The target was a LIM zinc-binding domain-containing protein from Scleractinia.

Target sequence: MSAFSLAEDKENDGEKVEEEKSKELKICAQCNKKIEGKFLLRALDQFWHEECLKCSYCNTQLSDLSFKFYIKGDQILCKRDYIRLFGATGICSRCLKIIPPLEMVMRAREHVYHLDCFACHVCRYRFCVGDRFYLYYNTIRCQDHYYGDRGYFYQTPFFW

Starting minibinder sequence: QPPLSADDDEDRMSVGPYSLDPEDRREAYRAYAAYQAYRRRALESGDPRAIARAKAFFERLKRGEDPREILEEIERALQ

Predicted structure:
Amino acid sequence: MSAFSLAEDKENDGEKVEEEKSKELKICAQCNKKIEGKFLLRALDQFWHEECLKCSYCNTQLSDLSFKFYIKGDQILCKRDYIRLFGATGICSRCLKIIPPLEMVMRAREHVYHLDCFACHVCRYRFCVGDRFYLYYNTIRCQDHYYGDRGYFYQTPFFW
Amino acid sequence: QPPLSADDDEDRMSVGPYSLDPEDRREAYRAYAAYQAYRRRALESGDPRAIARAKAFFERLKRGEDPREILEEIERALQ
Repeated sequence: MSAFSLAEDKENDGEKVEEEKSKELKICAQCNKKIEGKFLLRALDQFWHEECLKCSYCNTQLSDLSFKFYIKGDQILCKRDYIRLFGATGICSRCLKIIPPLEMVMRAREHVYHLDCFACHVCRYRFCVGDRFYLYYNTIRCQDHYYGDRGYFYQTPFFW
Repeated sequence: QPPLSADDDEDRMSVGPYSLDPEDRREAYRAYAAYQAYRRRALESGDPRAIARAKAFFERLKRGEDPREILEEIERALQ
């Protein structure tokens, strides 16, 4: 028994193929009409129009993405929307509120922060690439505020 | 703890969607770095339209829009 991700559903793939010279009738699995264009998609052992194999959530054609997708009930979902709907959530170390699966976060050591929450605990300065910051317990501190009171912190700075 | 270096400590600090696909984290980092470059340029210019656009990029990144699409838009805007 192998370890699985948070989602136990099978990841599927498809491919864009050039239509073969008229050997057999190819019927789109979605709309049930003949596929007559130069290119078609092959997925799930079936054939599809390019515009018919799309994510049910964002309506983007799967061929315009990574062509990786998941099936959940009657829905076909692109990888990102599958994770959006069924992926793991986290807890922000600063505000203690839920982090949705696709929300951008900052990680420092074992801590995870909303982008808005990754800021100096004292002055709320948000750090740029190349900036120095310090981690004191679960709080982030800028250069000006890790020495900000009579109790200095011993810590090694982090660089972005 | 010693200071982080780019080569040794990527796992100690990162930016990306909470989901942990390493490929997604790398693309998100690139988009976030590009956003910060655009934001710096916008602030230096003082152009309120550029500043508003930088803010819009940030909100899209924050809510988890596809970093590949955002990166492409930022790169075009930096030209």

All structures and binding changes described here are computational predictions, not experimental observations.

## Round 1: R12T, Y29T, L61K

In the binder, loop residue Arg12 made a backbone hydrogen bond to target Arg109, while helical Tyr29 and Leu61 rested on target Trp160 and Met104, respectively. The predicted effect of replacing them was strongly negative. No reliable pose emerged, possibly because two hydrophobic contacts were sacrificed together.

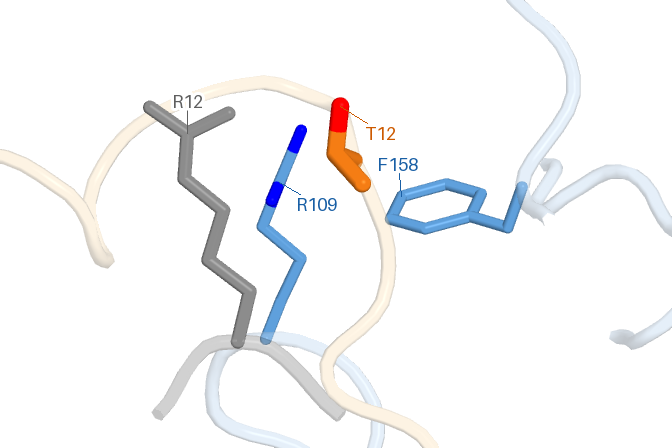
R12T overlaid on the parent pose near target Arg109 and Phe158, with the old side chain gray, the new orange and target residues blue. Throughout, dashed lines are the polar contacts of just the one model drawn; the text goes by what most predictions agree on, which may be fewer bonds.

## Round 2: M13I, Y18F

Loop residue Met13 touched target Phe133 and Trp160, and Tyr18 filled a target pocket including Thr89, Gly90, Ile99 and Val112. Computed binding hardly changed, and the parent sequence stayed. Ile13 still met Phe133 and Phe18 occupied the same pocket, suggesting that the hydroxyl was dispensable.

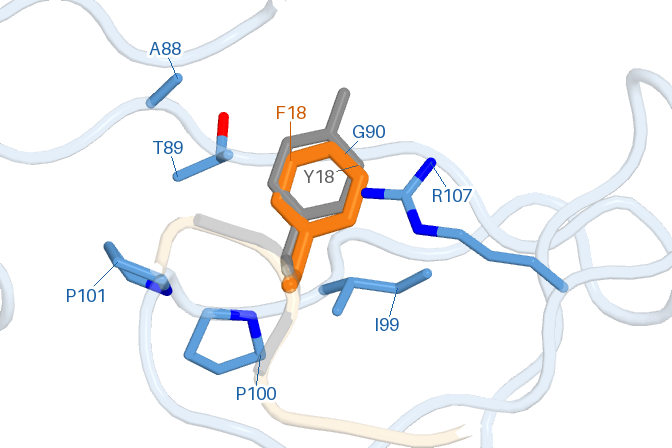
Y18F among target Thr89, Gly90 and Ile99.

## Round 3: L20N, L61F

Loop residue Leu20 grazed target Arg107, and Leu61 lay against target Met104. The predicted effect was neutral, so neither substitution was kept. Both contacts survived a shift in pose, and phenylalanine apparently served Met104 as well as leucine had.

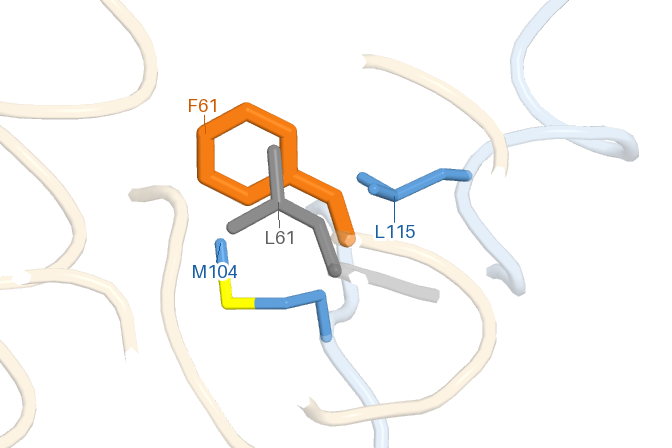
L61F beside target Met104 and Leu115.

## Round 4: Y18V, L61R

These substitutions replaced the ring in the target's Ile99 pocket and the leucine on target Met104. Computed binding fell sharply, leaving no dependable pose. Valine may have underfilled the pocket, or arginine may have put a charge against a nonpolar surface.

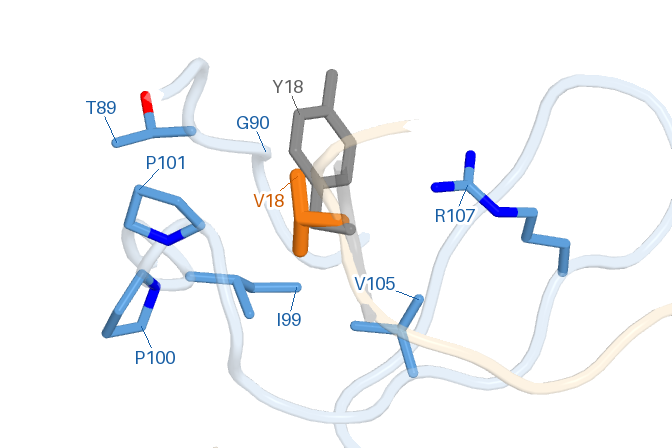
Y18V near target Thr89, Ile99 and Val105.

## Round 5: G16F, Y18I

Gly16, in the binder's strand, paired with the backbone of target Val105, close to Tyr18 in its pocket. The substitutions were expected to hurt and were dropped. Phe16 added packing on target Val105 and Arg107, but Ile18 missed Ile99 and Val112, probably lacking a ring's reach.

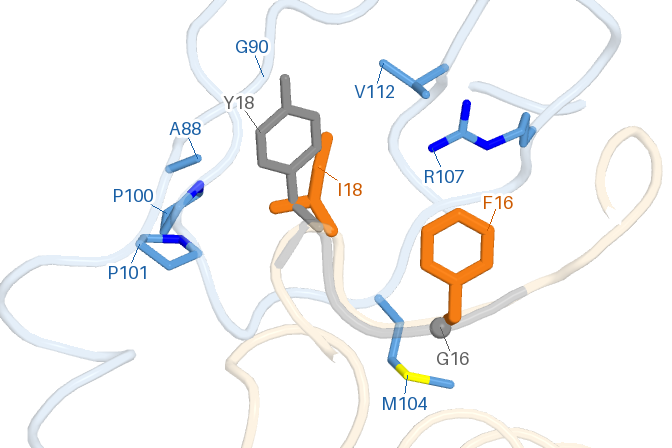
Y18I and G16F near target Gly90, Arg107 and Val112.

## Round 6: V15K, Y32I

Strand residue Val15 contacted target Met104, Met106 and Trp160, while helical Tyr32 covered target Leu115 and Trp160. Computed binding went far down, and no convincing complex formed. Burying lysine among these nonpolar groups was probably costly, although the lost ring could also have mattered.

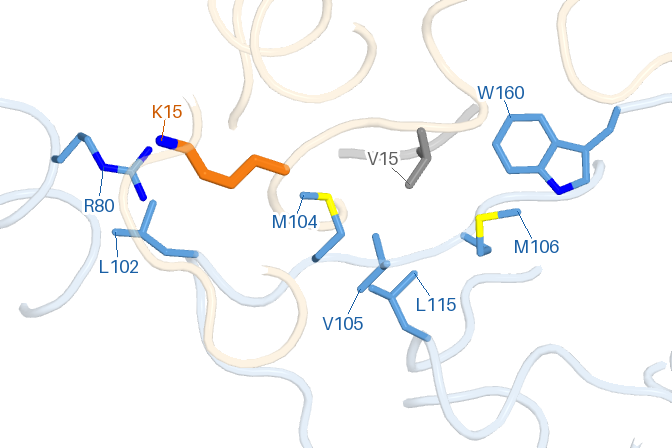
V15K overlaid on the parent pose near target Met104, Met106 and Trp160.

## Round 7: V15Y, G16Y

Val15 sat against the target methionines, and Gly16 offered only its backbone to target Val105. With tyrosine at both, the predicted effect was positive, and this became the parent sequence. The strand slid along the target: Tyr15 met Leu102 and Met104, Tyr16 took over the Ile99 pocket, and Tyr18 moved to Ile83 and Leu102. The extra aromatic packing plausibly explained the gain.

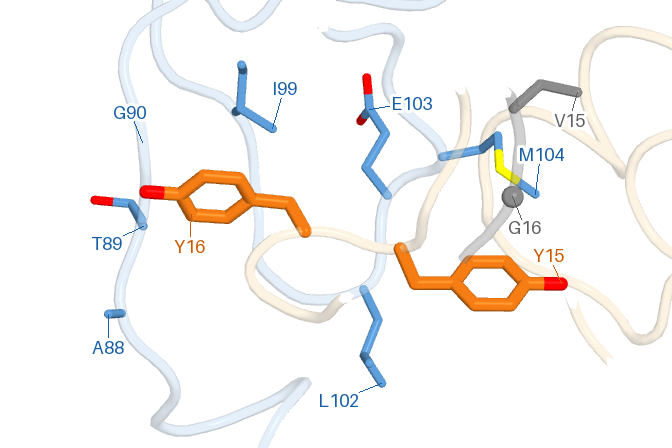
G16Y and V15Y near target Ile99, Leu102 and Met104, with the old binder overlaid on the new pose.

## Round 8: M13E, Y18Q

Met13 now packed against target Met104 and Met106, and Tyr18 against target Ile83 and Leu102. Replacing both was expected to hurt badly. In the shifted pose, Glu13 found no stable partner and Gln18 only hydrogen-bonded to the backbone of target Ala88, apparently poor compensation for the lost packing.

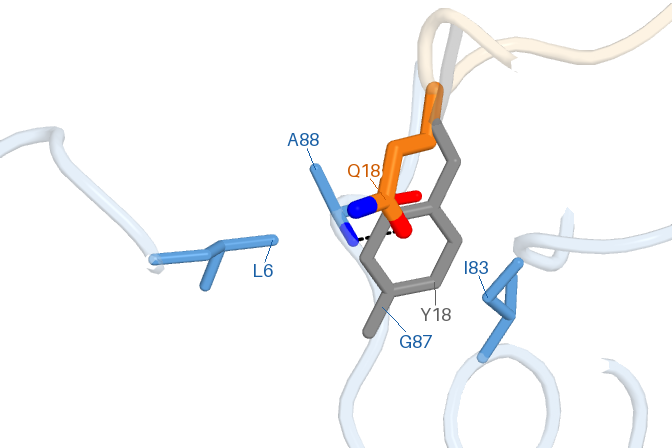
Y18Q near target Ile83 and Ala88, with the old binder overlaid on the new pose.

## Round 9: S14L, Y32F, Y35Q

Strand residue Ser14 hydrogen-bonded to target Val105 and Arg107; on the first helix, Tyr32 touched target Leu115 and Tyr35 brushed target Arg126. Computed binding dropped steeply. Leu14 paired with the Arg107 backbone, Phe32 moved to target Met104, and Gln35 skimmed target Trp160. Binder Arg12 lost its hold on target Met106 and Arg107, so the rearrangement itself may have been costly.

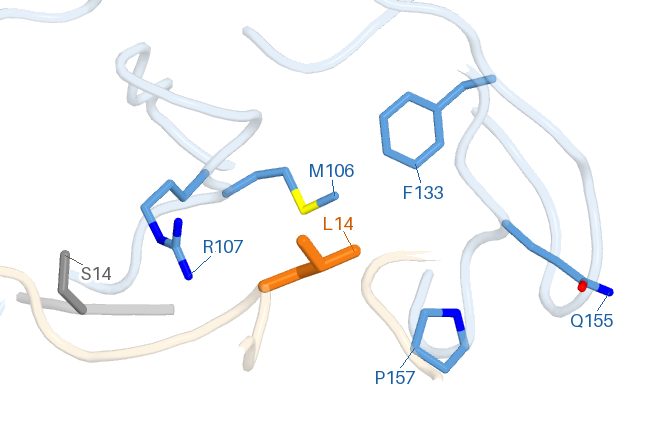
S14L near target Met106 and Arg107, with the old binder overlaid on the new pose.

## Round 10: E10P, M13E

Loop residue Glu10 had no lasting target contact, whereas Met13 lay on target Met104 and Met106. The predicted effect was negative. Neither new residue engaged the target, and binder Arg12 again lost its hold, suggesting that nothing replaced the methionine's packing.

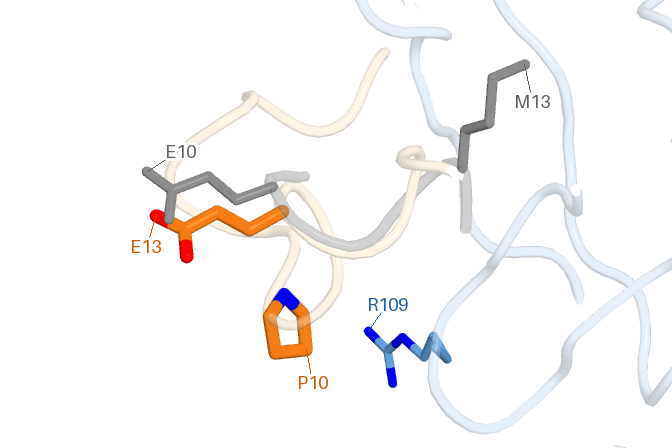
M13E and E10P with target Arg109, the old binder overlaid on the new pose.

## Round 11: Q36Y, R63H

Helical Gln36 hydrogen-bonded to the backbone of target Phe127 and Val129, and the backbone of Arg63, in the second helix, bonded to target Arg84. Computed binding stayed about level, and the parent sequence was retained. His63 preserved its bond, while Tyr36 reached the backbone of target Arg126, perhaps an even exchange.

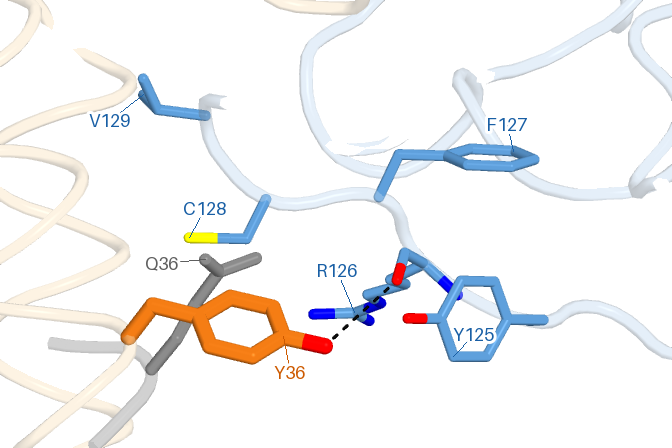
Q36Y beside target Arg126, Phe127 and Cys128.

## Round 12: M13E, S14G

Met13 still rested on the target methionines, with Ser14 bonded to target Val105 and Arg107. This time computed binding went up, giving a new parent sequence. The strand shifted again: Glu13 touched target Ala108, Gly14 paired with the Arg107 backbone, and Tyr15 settled against target Met106, Leu115 and Phe118. Since M13E had accompanied losses earlier, glycine may have enabled this fit, though it was never tested alone.

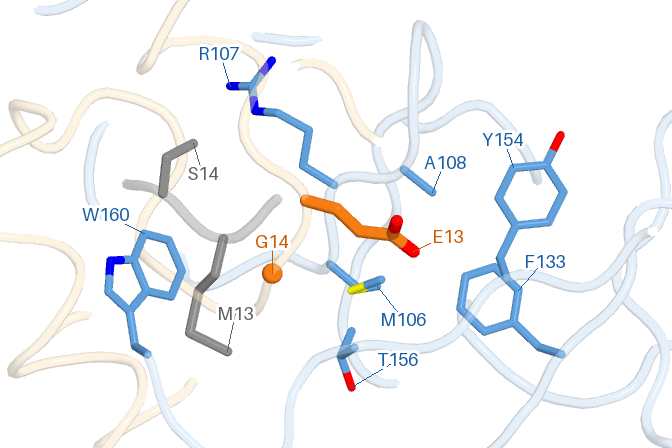
M13E and S14G near target Arg107 and Ala108, with the old binder overlaid on the new pose.

## Round 13: P2S, E13D, F58Y

Pro2, near the binder's amino terminus, had no steady partner; Glu13 touched target Ala108, and helical Phe58 packed on target Leu115, Asp116 and Arg126. The substitutions were expected to help, and all entered the parent sequence. Ser2 remained free. Asp13 nestled against target Arg107, Ala108 and Arg109, bonding to the Arg109 backbone, while Tyr58 kept Leu115 and hydrogen-bonded to Asp116 and Arg126. Either set of polar contacts could have supplied the gain.

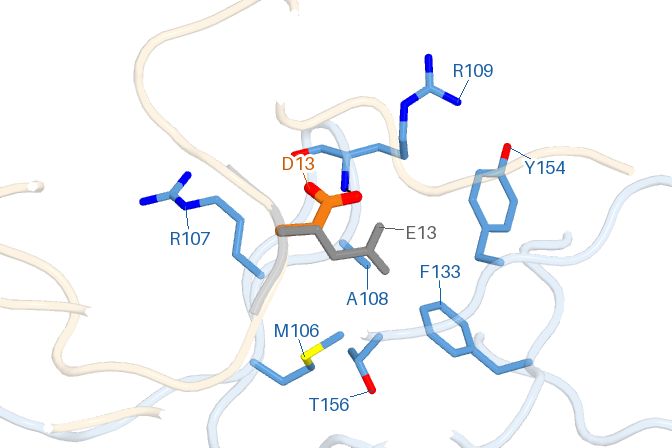
E13D beside target Arg107, Ala108 and Arg109.

## Round 14: G14Q, Y29L

Gly14 paired with target Arg107, and Tyr29 lay against target Val129, Pro157 and Trp160, also bonding to the Pro157 backbone. The predicted effect was severely negative. Gln14 kept the pairing, but Leu29 reached only target Phe159, and binder Asp13 lost packing. Crowding at position 14 or loss of the ring may have displaced the binder.

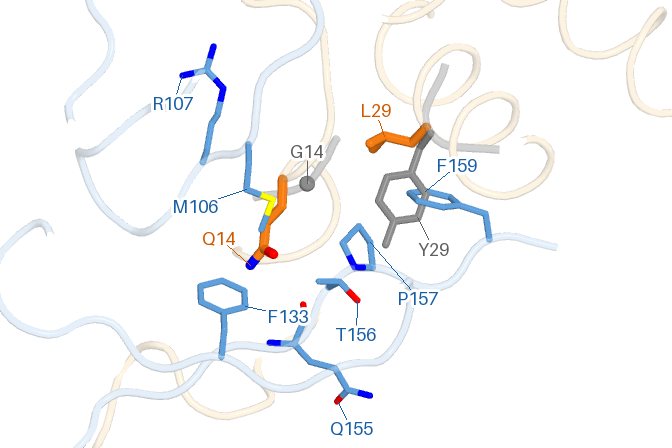
G14Q and Y29L near target Met106, Pro157 and Phe159.

## Round 15: Y16G, R26D

Tyr16 now packed on target Arg107 and Trp160, and helical Arg26 also held Trp160. Computed binding went down. Gly16 retained only backbone pairing with target Val105, and Asp26 made no stable contact, so weaker enclosure of Trp160 was a likely cause.

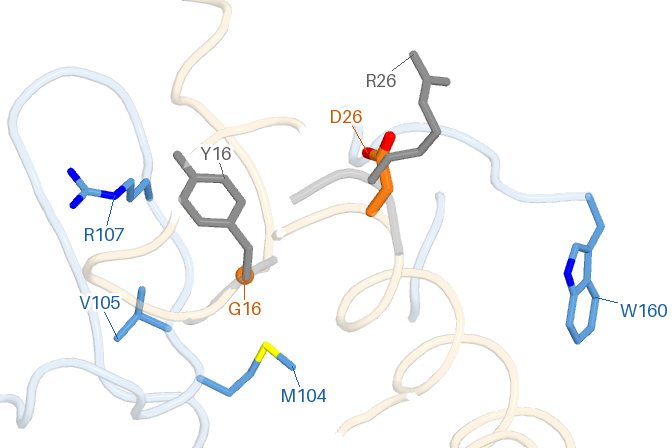
Y16G and R26D near target Val105, Arg107 and Trp160.

## Round 16: G14Y, Y32F, P67F

Gly14 bonded to target Arg107, Tyr32 covered target Met104 and Leu115, and Pro67, in the third helix, grazed target Arg80. This combination was expected to hurt greatly. Both phenylalanines touched Met104, but Phe32 left Leu115 and Tyr14 lost the strand pairing, perhaps because its ring could not fit.

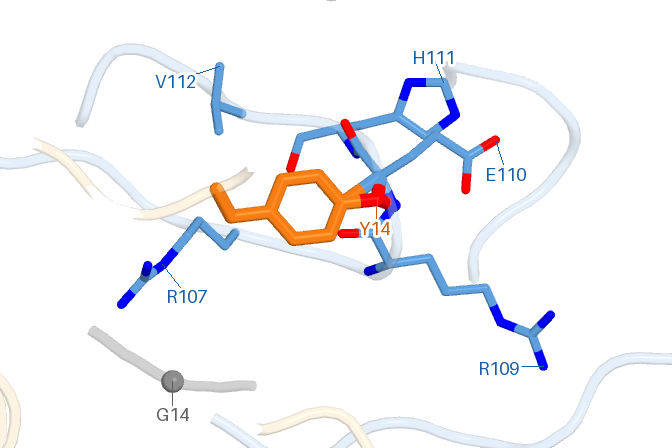
G14Y near target Arg107 and Arg109, with the old binder overlaid on the new pose.

## Round 17: D13N, R25D

Asp13 sat beside target Arg107 and Arg109, and helical Arg25 leaned on target Trp160. The predicted effect was negative. Asn13 kept only the bond to the Arg109 backbone, while Asp25 formed a salt bridge with target Arg80. That bridge apparently could not offset the lost packing and the missing charge between the arginines.

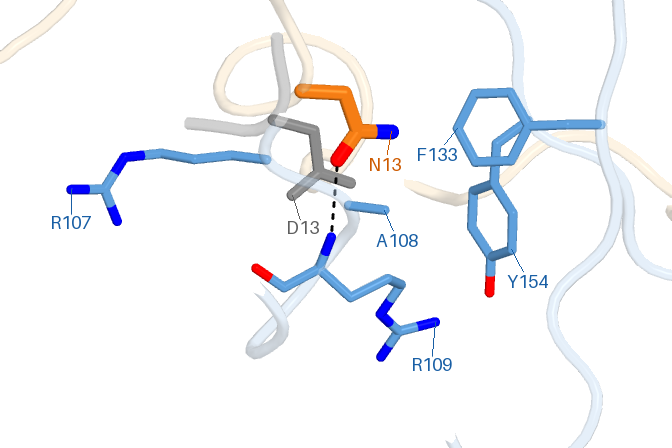
D13N beside target Arg107, Ala108 and Arg109.

## Round 18: D11E, Q36F

Loop residue Asp11 lightly touched target Arg107, and Gln36 bonded to the backbone of target Phe127 and Val129. Computed binding declined. Glu11 gained a salt bridge with Arg107, but Phe36 only packed on target Cys128 and Val129. Unlike glutamine or tyrosine, its side chain could not hydrogen-bond, which may explain the loss.

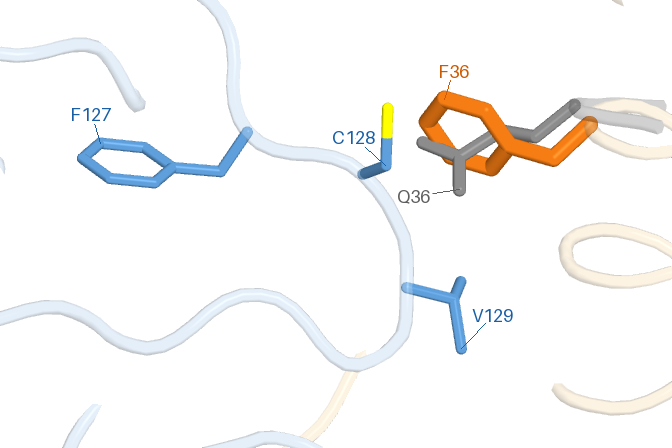
Q36F beside target Phe127, Cys128 and Val129.

## What the predictions favored

The best design came from round 13. It differed from the start by P2S, M13D, S14G, V15Y, G16Y and F58Y, and its predicted binding was far stronger.

Final sequence: QSPLSADDDEDRDGYYPYSLDPEDRREAYRAYAAYQAYRRRALESGDPRAIARAKAFYERLKRGEDPREILEEIERALQ

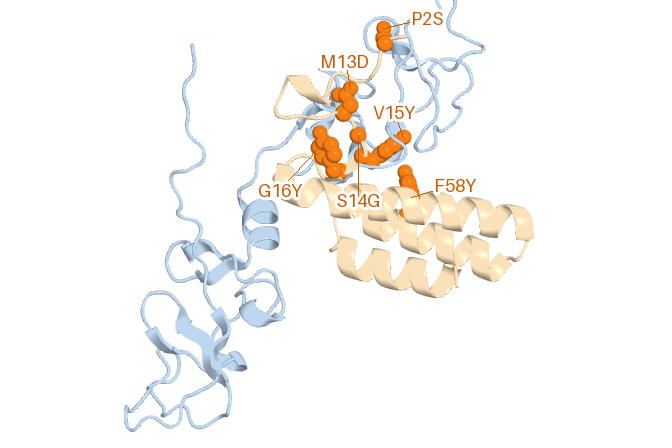
The final complex, with the target pale blue, the binder pale orange and changed side chains as orange spheres.

The predictions favored a binder strand paired with target Val105 and Arg107, with aspartate at binder position 13, glycine at 14 and tyrosines at 15 and 16. An aromatic ring at 18 suited the target's Ile99 pocket, which Tyr18 occupied again in the final pose.

On the helices, they favored Arg25, Arg26 and Tyr29 around target Trp160, Tyr32 and a hydrophobic residue at 61 against target Met104, a hydrogen-bonding side chain at 36, and Tyr58 beside target Asp116 and Arg126.

They disfavored large side chains at 14, nonaromatic residues at 18 or 29, positive charge at 15 or 61, and trading packing for salt bridges. Because substitutions always came in groups, each of these preferences remained an inference.